User: The target is an N-acetyltransferase from Chloroflexota.

Target sequence: MRIRNYRQADEPSVIQIQRVAMQEDGLAEKSVSDLQDWLANSTMDALLNTFVINDDDDELNTWGQAGTLDGLEGETVGFVTVQLYQDRRSYHFLCRGAVHPQHRRENGGRILLVGALNRARILATEFEFEAEQEGLPIYFEALLPERDPASARLAARFEMHPTEEPAPQGMRLYRRELYVEEA

Starting minibinder: SKNEEFVKKLIELLKSIDIISEFTKEEERDFLEKELKKAKDFDSFMRLAHKFLRKVFKKIKDEDEEMVKRFRKQFKASLELADKLGNELFFNN

In silico complex, binder last:
Amino acid sequence: MRIRNYRQADEPSVIQIQRVAMQEDGLAEKSVSDLQDWLANSTMDALLNTFVINDDDDELNTWGQAGTLDGLEGETVGFVTVQLYQDRRSYHFLCRGAVHPQHRRENGGRILLVGALNRARILATEFEFEAEQEGLPIYFEALLPERDPASARLAARFEMHPTEEPAPQGMRLYRRELYVEEA
Amino acid sequence: SKNEEFVKKLIELLKSIDIISEFTKEEERDFLEKELKKAKDFDSFMRLAHKFLRKVFKKIKDEDEEMVKRFRKQFKASLELADKLGNELFFNN
């Protein structure tokens, strides 16, 4: 699989991935319309903070040169977006995304979360020392589907723990501090 | 191996930052190199690099504002370059 930044041309593929994931994972239909609205209204944030993975297992020969980039890069099979927000008590890097159900167990979720975590580290350089001075924690968070048993294993790989925070239908919020000390 | 290649490039990147050589001892940089060579994946390399850079920033946070501003820029740029190099080496080959 290959990872790259989201492009506006990816929008239909990303929306379709979310739709198929919604059906498989029992998410609200609002999850698709919210993503669609966000991509349309927050274009610069999407371009900077969204990543896609392509399935390149199908090596396309030069015949795929019929004027499309999709044939050269492979099918888009997953995405993640990272959104920074601050409330009164903390900073949050919230990840939303999905891997196409037919391409799960191919390491795509791990690749996407490595990318998201690195993006959060980069963005945090702008404020992390001010946050430390104010005593405000910085969290790395992901919304993962409750129905998929791989969600808990994926979260544990990134040292995120389930929370009891409100979450959209069919999802559970996982959280860690951005700066995890290693033994 | 890909791990050895990335670690070599990451160490070269960090050594190119003058504030790091000025505000760290050779033993501290050698310890980071040893820890990077023990690490097994891209996320671990980035975590170690980020932790090291945070330690350097804590040493300089009370220096003059221009030094702090310059290091913050180098800190961000180093993570961006390391992320690009790691994506190319581990995921996009």

All structures and binding effects discussed here are inferred by computation, not observed in experiments.

What does the binder mutation F75→M do?

Expert: F75, in binder helix 5, rests against the target's T125, E128 and F129. With methionine there, the modelled interface improves, and this mutant becomes the incumbent. M75 still meets T125 and F129 but leaves E128. A slimmer, flexible hydrophobic chain may fit this helical surface more easily than a rigid ring.

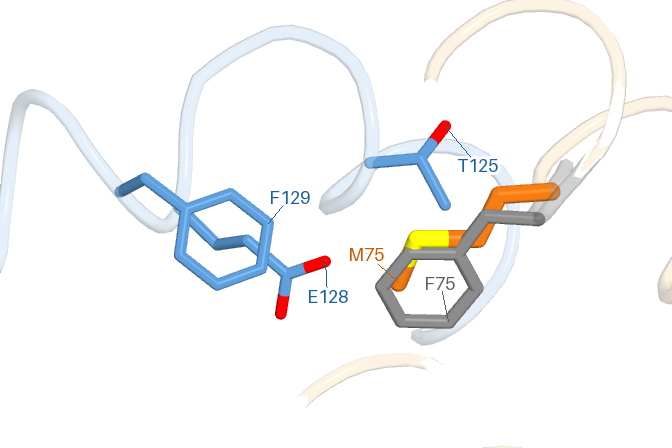
F75→M beside target T125, E128 and F129, with the old side chain gray, the new one orange and target residues blue. These views use one predicted model apiece and draw its polar contacts as dashes; only those that persist from model to model count as bonds in the text.

User: What about K76→E next door?

Expert: K76 lies against the target's I122 and T125 and forms a salt bridge with E126. The mutant ranks far lower than the incumbent. E76 puts a negative charge near E126, probably turning attraction into repulsion, and binder H50 also loses its contacts with target R121 and E128.

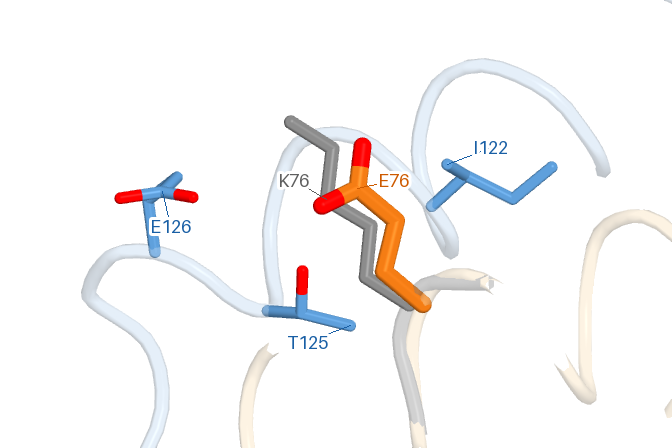
K76→E with target I122, T125 and E126.

User: How does R54→S fare?

Expert: From binder helix 4, R54 reaches across the target's E128, F129 and Y179, forming salt bridges with E128 and E132. The modelled interface deteriorates sharply. Serine keeps only the F129 contact, and seems to lack both the reach and the positive charge that suit this acidic patch.

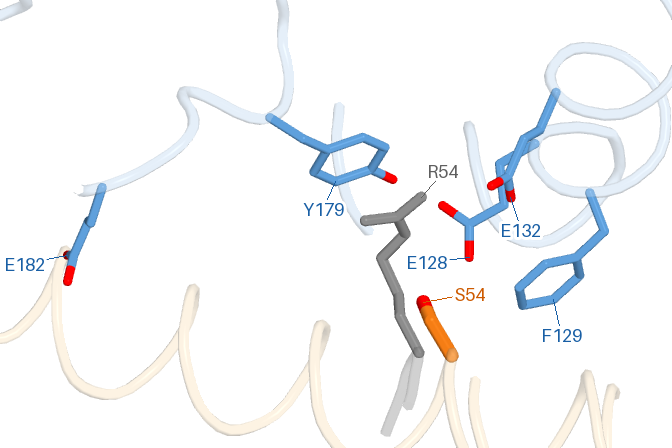
R54→S with target E128, F129, E132 and Y179.

User: And N92→K, in the binder's terminal loop?

Expert: N92 sits against target R2, hydrogen-bonds to it through the backbone, and also bonds to the backbone of target I3. The ranking is essentially unchanged, so the incumbent stays. K92 only grazes the target's R2 and D56. The contacts do not explain why losing the hydrogen bonds costs so little.

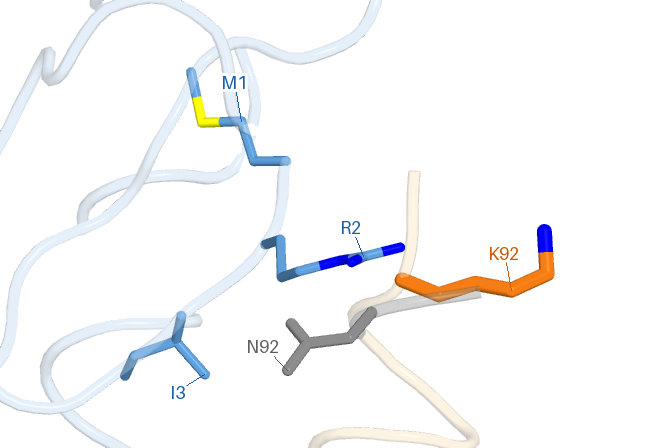
N92→K with target M1, R2 and I3.

User: What happens with R47→G and K51→H together?

Expert: Both sit in binder helix 4. R47 forms a salt bridge with target E159, close to the positive R121 and R176, while K51 brushes target E181. This mutant ranks far lower. G47 scarcely reaches R121, and H51 has no lasting target contact. The lost salt bridge or glycine's tendency to loosen helices could be responsible, but the mutations' effects cannot be separated.

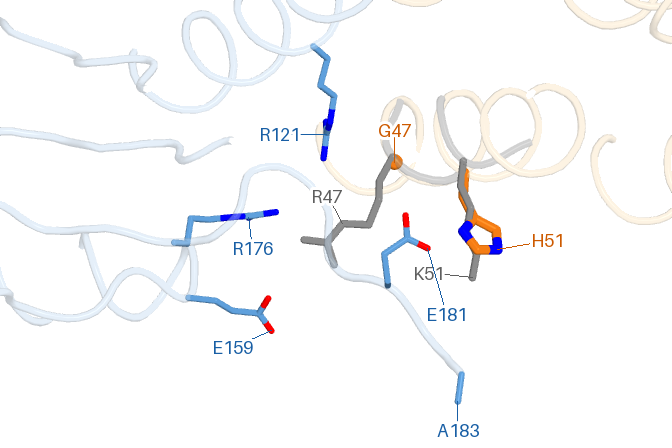
R47→G and K51→H with target R121, E159, R176 and E181.

User: What does N92→I do?

Expert: The incumbent's N92 hydrogen-bonds with the target strand at R2 and I3. With isoleucine, the modelled interface deteriorates greatly. I92 makes only glancing contact with R2, while binder H50 and K58 lose their bonds to target E128 and E132. Lysine gives up the same local hydrogen bonds at little cost, so these distant losses, or an exposed hydrophobic side chain, may matter more.

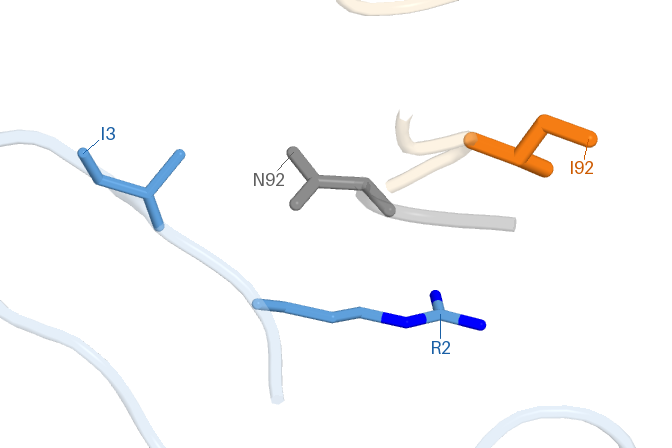
N92→I with target R2 and I3.

User: How about F91→S?

Expert: F91, at the end of binder helix 5, covers the target's I3, I111 and V114. The mutant ranks lower. Serine makes no persistent target contact, and binder N87 and N92 lose interactions with I3. A small polar side chain probably leaves this hydrophobic patch uncovered.

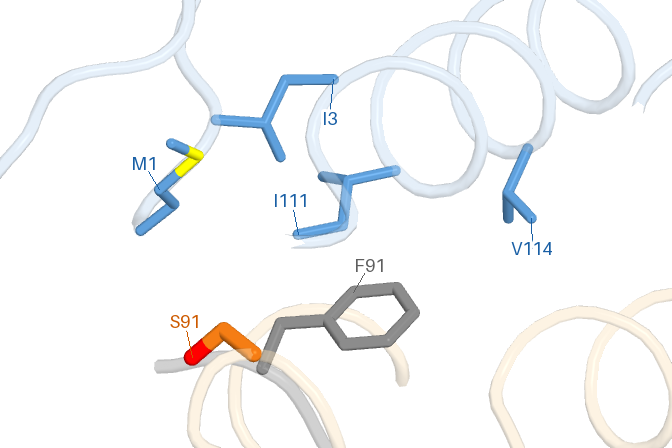
F91→S with target I3, I111 and V114.

User: What comes of E80→D?

Expert: E80, in binder helix 5, forms a salt bridge with target R119 and leans on I122. The modelled interface deteriorates markedly. D80 only skims those residues. The charge is the same, so the likely problem is reach, as aspartate is one methylene shorter.

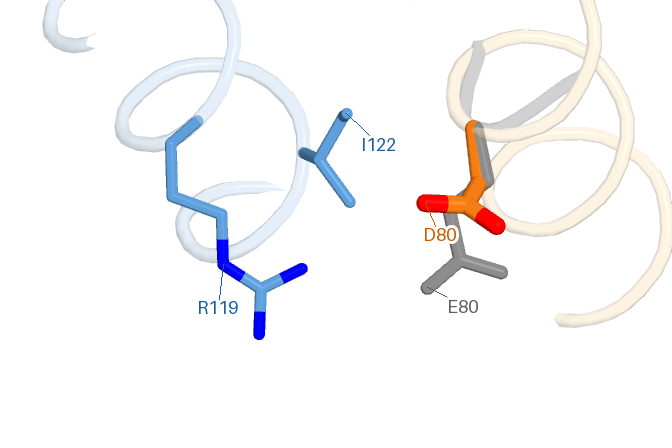
E80→D with target R119 and I122.

User: And I60→V?

Expert: I60 is in binder helix 4 and has no regular contact with the target. The mutant ranks higher and becomes the incumbent, carrying V60 along with M75. Valine also stays clear of the target, though binder K51 gains a salt bridge with target E181. A small shift in the binder's own packing is possible, but direct contacts offer no explanation.

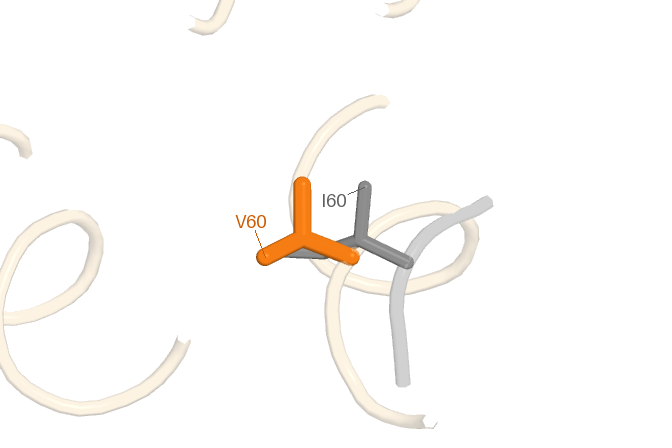
I60→V, with no target residue near enough to be drawn.

User: What is the effect of F91→L?

Expert: In this incumbent, F91 contacts the target's I111 and V114. The leucine mutant ranks far lower. Yet L91 meets those residues and target I3, and binder D83 gains contact with target I122. The contacts leave this result unexplained, although the patch may prefer a broad, flat ring to a branched chain.

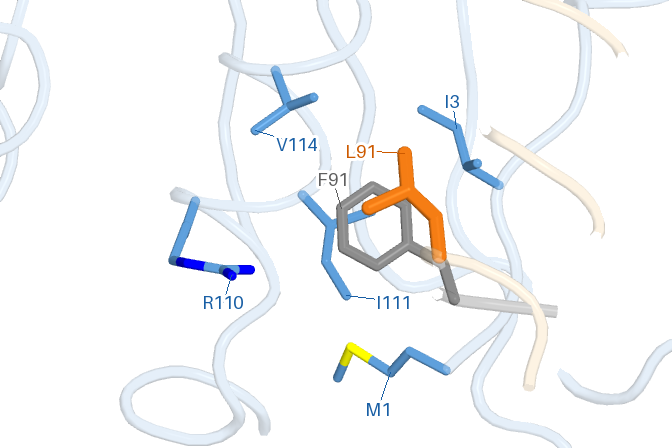
F91→L with target I3, I111 and V114.

User: What about R47→F combined with K51→L?

Expert: Binder R47 pairs with target E159 near R121 and R176, and binder K51 now pairs with target E181. The modelled interface deteriorates substantially. F47 merely brushes R121, and L51 finds no stable partner. Binder H50 gains a hydrogen bond to target Y179, but binder D83, N87 and N92 lose contacts. Trading salt bridges for poorly buried hydrophobic groups probably hurts, though neither mutation can be blamed individually.

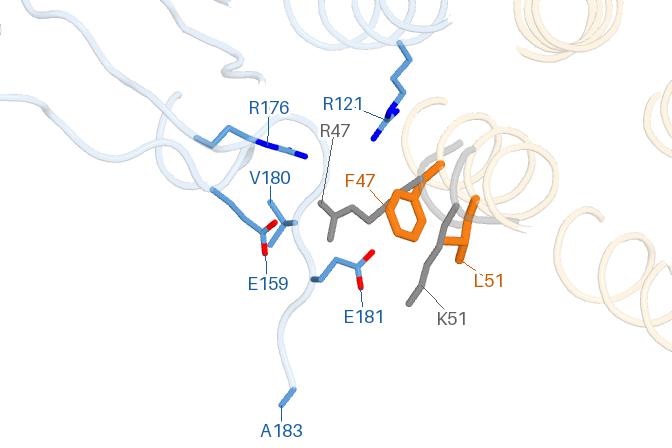
R47→F and K51→L with target R121, E159, R176 and E181.

User: How do D43→N and N87→R fare together?

Expert: D43, in binder helix 4, forms a salt bridge with target R121, and N87, in helix 5, touches target I3. The modelled interface improves, and both mutations join the incumbent. N43 hydrogen-bonds to R121, while R87 keeps the I3 contact. A neutral partner may suit R121's surroundings, or arginine may lie better against I3; this mutant alone cannot say which.

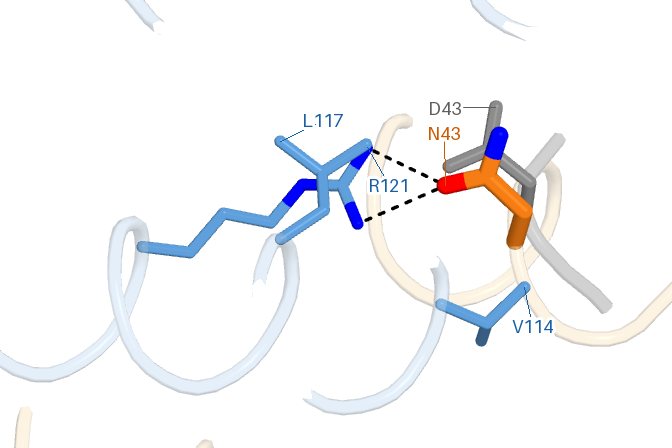
D43→N with target V114, L117 and R121.

User: What does F91→Q do?

Expert: Here F91 lies over the target's I3, I111 and V114. Glutamine ranks far lower. Q91 contacts target R2 and I3 and hydrogen-bonds to the I3 backbone, but leaves I111 and V114, while binder H50 and R54 lose contacts around target E128. The new hydrogen bond apparently cannot replace the ring's hydrophobic cover.

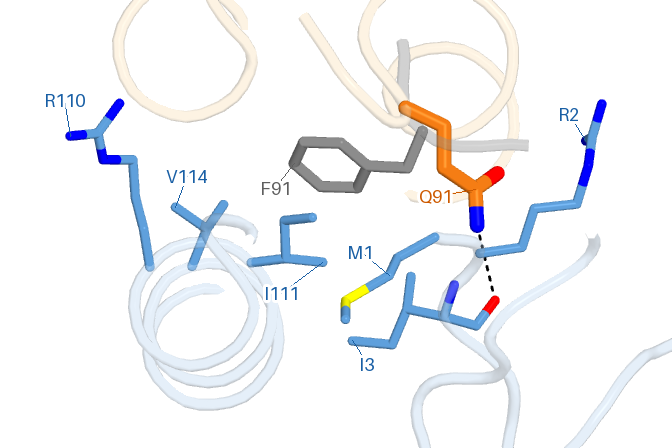
F91→Q with target R2, I3, I111 and V114.

User: And D83→I?

Expert: D83, in binder helix 5, hydrogen-bonds to target N118 and nestles against it and I122. The modelled interface deteriorates severely. I83 keeps these neighbors but cannot make the hydrogen bond. Binder R54 and L79 gain contacts, but binder K51 and K76 lose their salt bridges. The bond to N118 may help hold the helix in register.

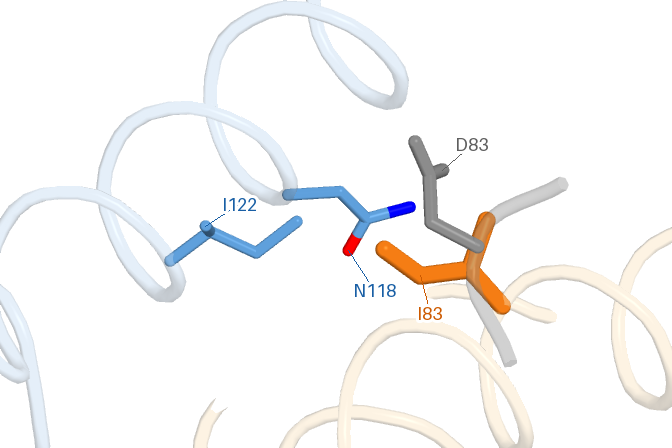
D83→I with target N118 and I122.

User: What happens with N43→D, keeping R87?

Expert: Binder N43 hydrogen-bonds to target R121. Restoring aspartate makes the design rank far lower. The salt bridge with R121 returns, but binder R47, K51 and R54 lose contacts with target E182, E181 and E128, respectively. This isolates position 43 and shows that asparagine is favored when R87 is present. Perhaps the charged pair shifts helix 4 away from its other partners.

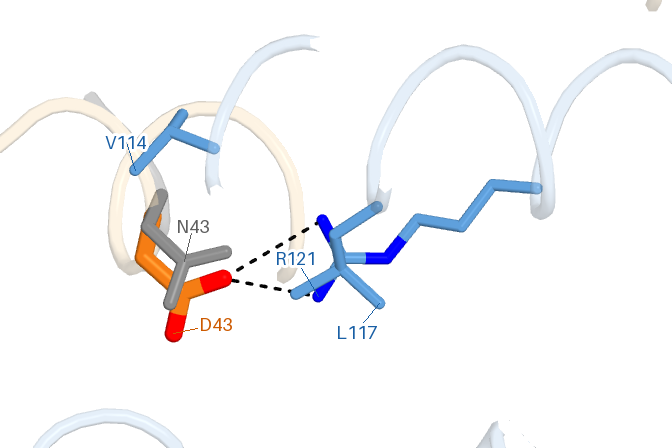
N43→D with target V114, L117 and R121.

User: How about R47→A?

Expert: In the incumbent, R47 rests against target E182 and no longer pairs with E159. The mutant ranks about level, so R47 stays. A47 has only a faint contact with target R121, suggesting that the long side chain adds little in this setting. Alanine also suits a helix, but the earlier glycine and phenylalanine mutants changed position 51 too, in different backgrounds, so they are not directly comparable.

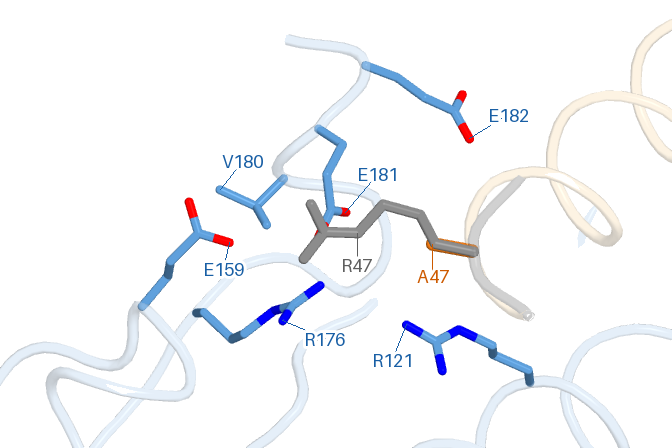
R47→A with target R121, E159 and E182.

User: Which design is best overall?

Expert: The incumbent carrying D43→N, I60→V, F75→M and N87→R ranks far higher than the starting design, and its interface is predicted with confidence.

Final sequence: SKNEEFVKKLIELLKSIDIISEFTKEEERDFLEKELKKAKDFNSFMRLAHKFLRKVFKKVKDEDEEMVKRFRKQMKASLELADKLGRELFFNN

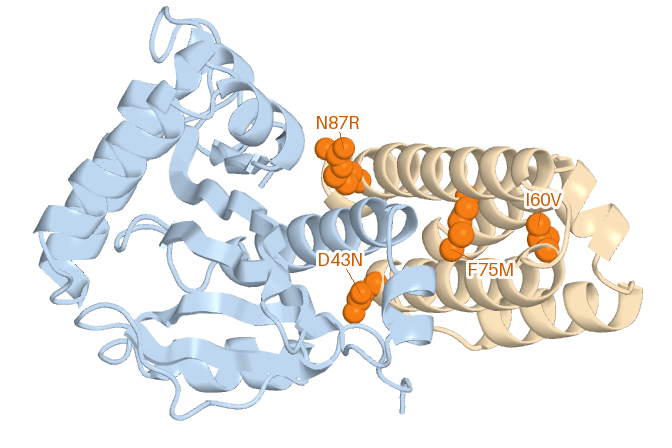
The final complex, with the target pale blue, the binder pale orange and side chains that differ from the start as orange spheres.

User: What does this target want from a binder?

Expert: The predictions favor binder helices 4 and 5 presenting hydrophobic groups of the right shape among long charged side chains. At binder position 91, phenylalanine suits the target's I3, I111 and V114 better than serine, glutamine or even leucine. At binder position 75, flexible methionine is preferred to phenylalanine against target T125 and F129.

They also favor complementary charges with enough reach: binder R54 at target E128, binder K76 at target E126, and binder E80 at target R119. Hydrogen-bonding partners are preferred at binder D83, facing target N118, and at binder N43, facing target R121, where the neutral amide outranks a salt bridge, at least alongside binder R87. Away from the interface, valine is favored over isoleucine at binder position 60.

The binder has some freedom at position 47, which tolerates alanine, and at 92, which tolerates lysine but not isoleucine. For predicted binding, the changes to avoid are removing the ring at 91, shortening the side chains at 54 or 80, reversing the charge at 76, putting isoleucine at 83, and stripping the charges from 47 and 51 together.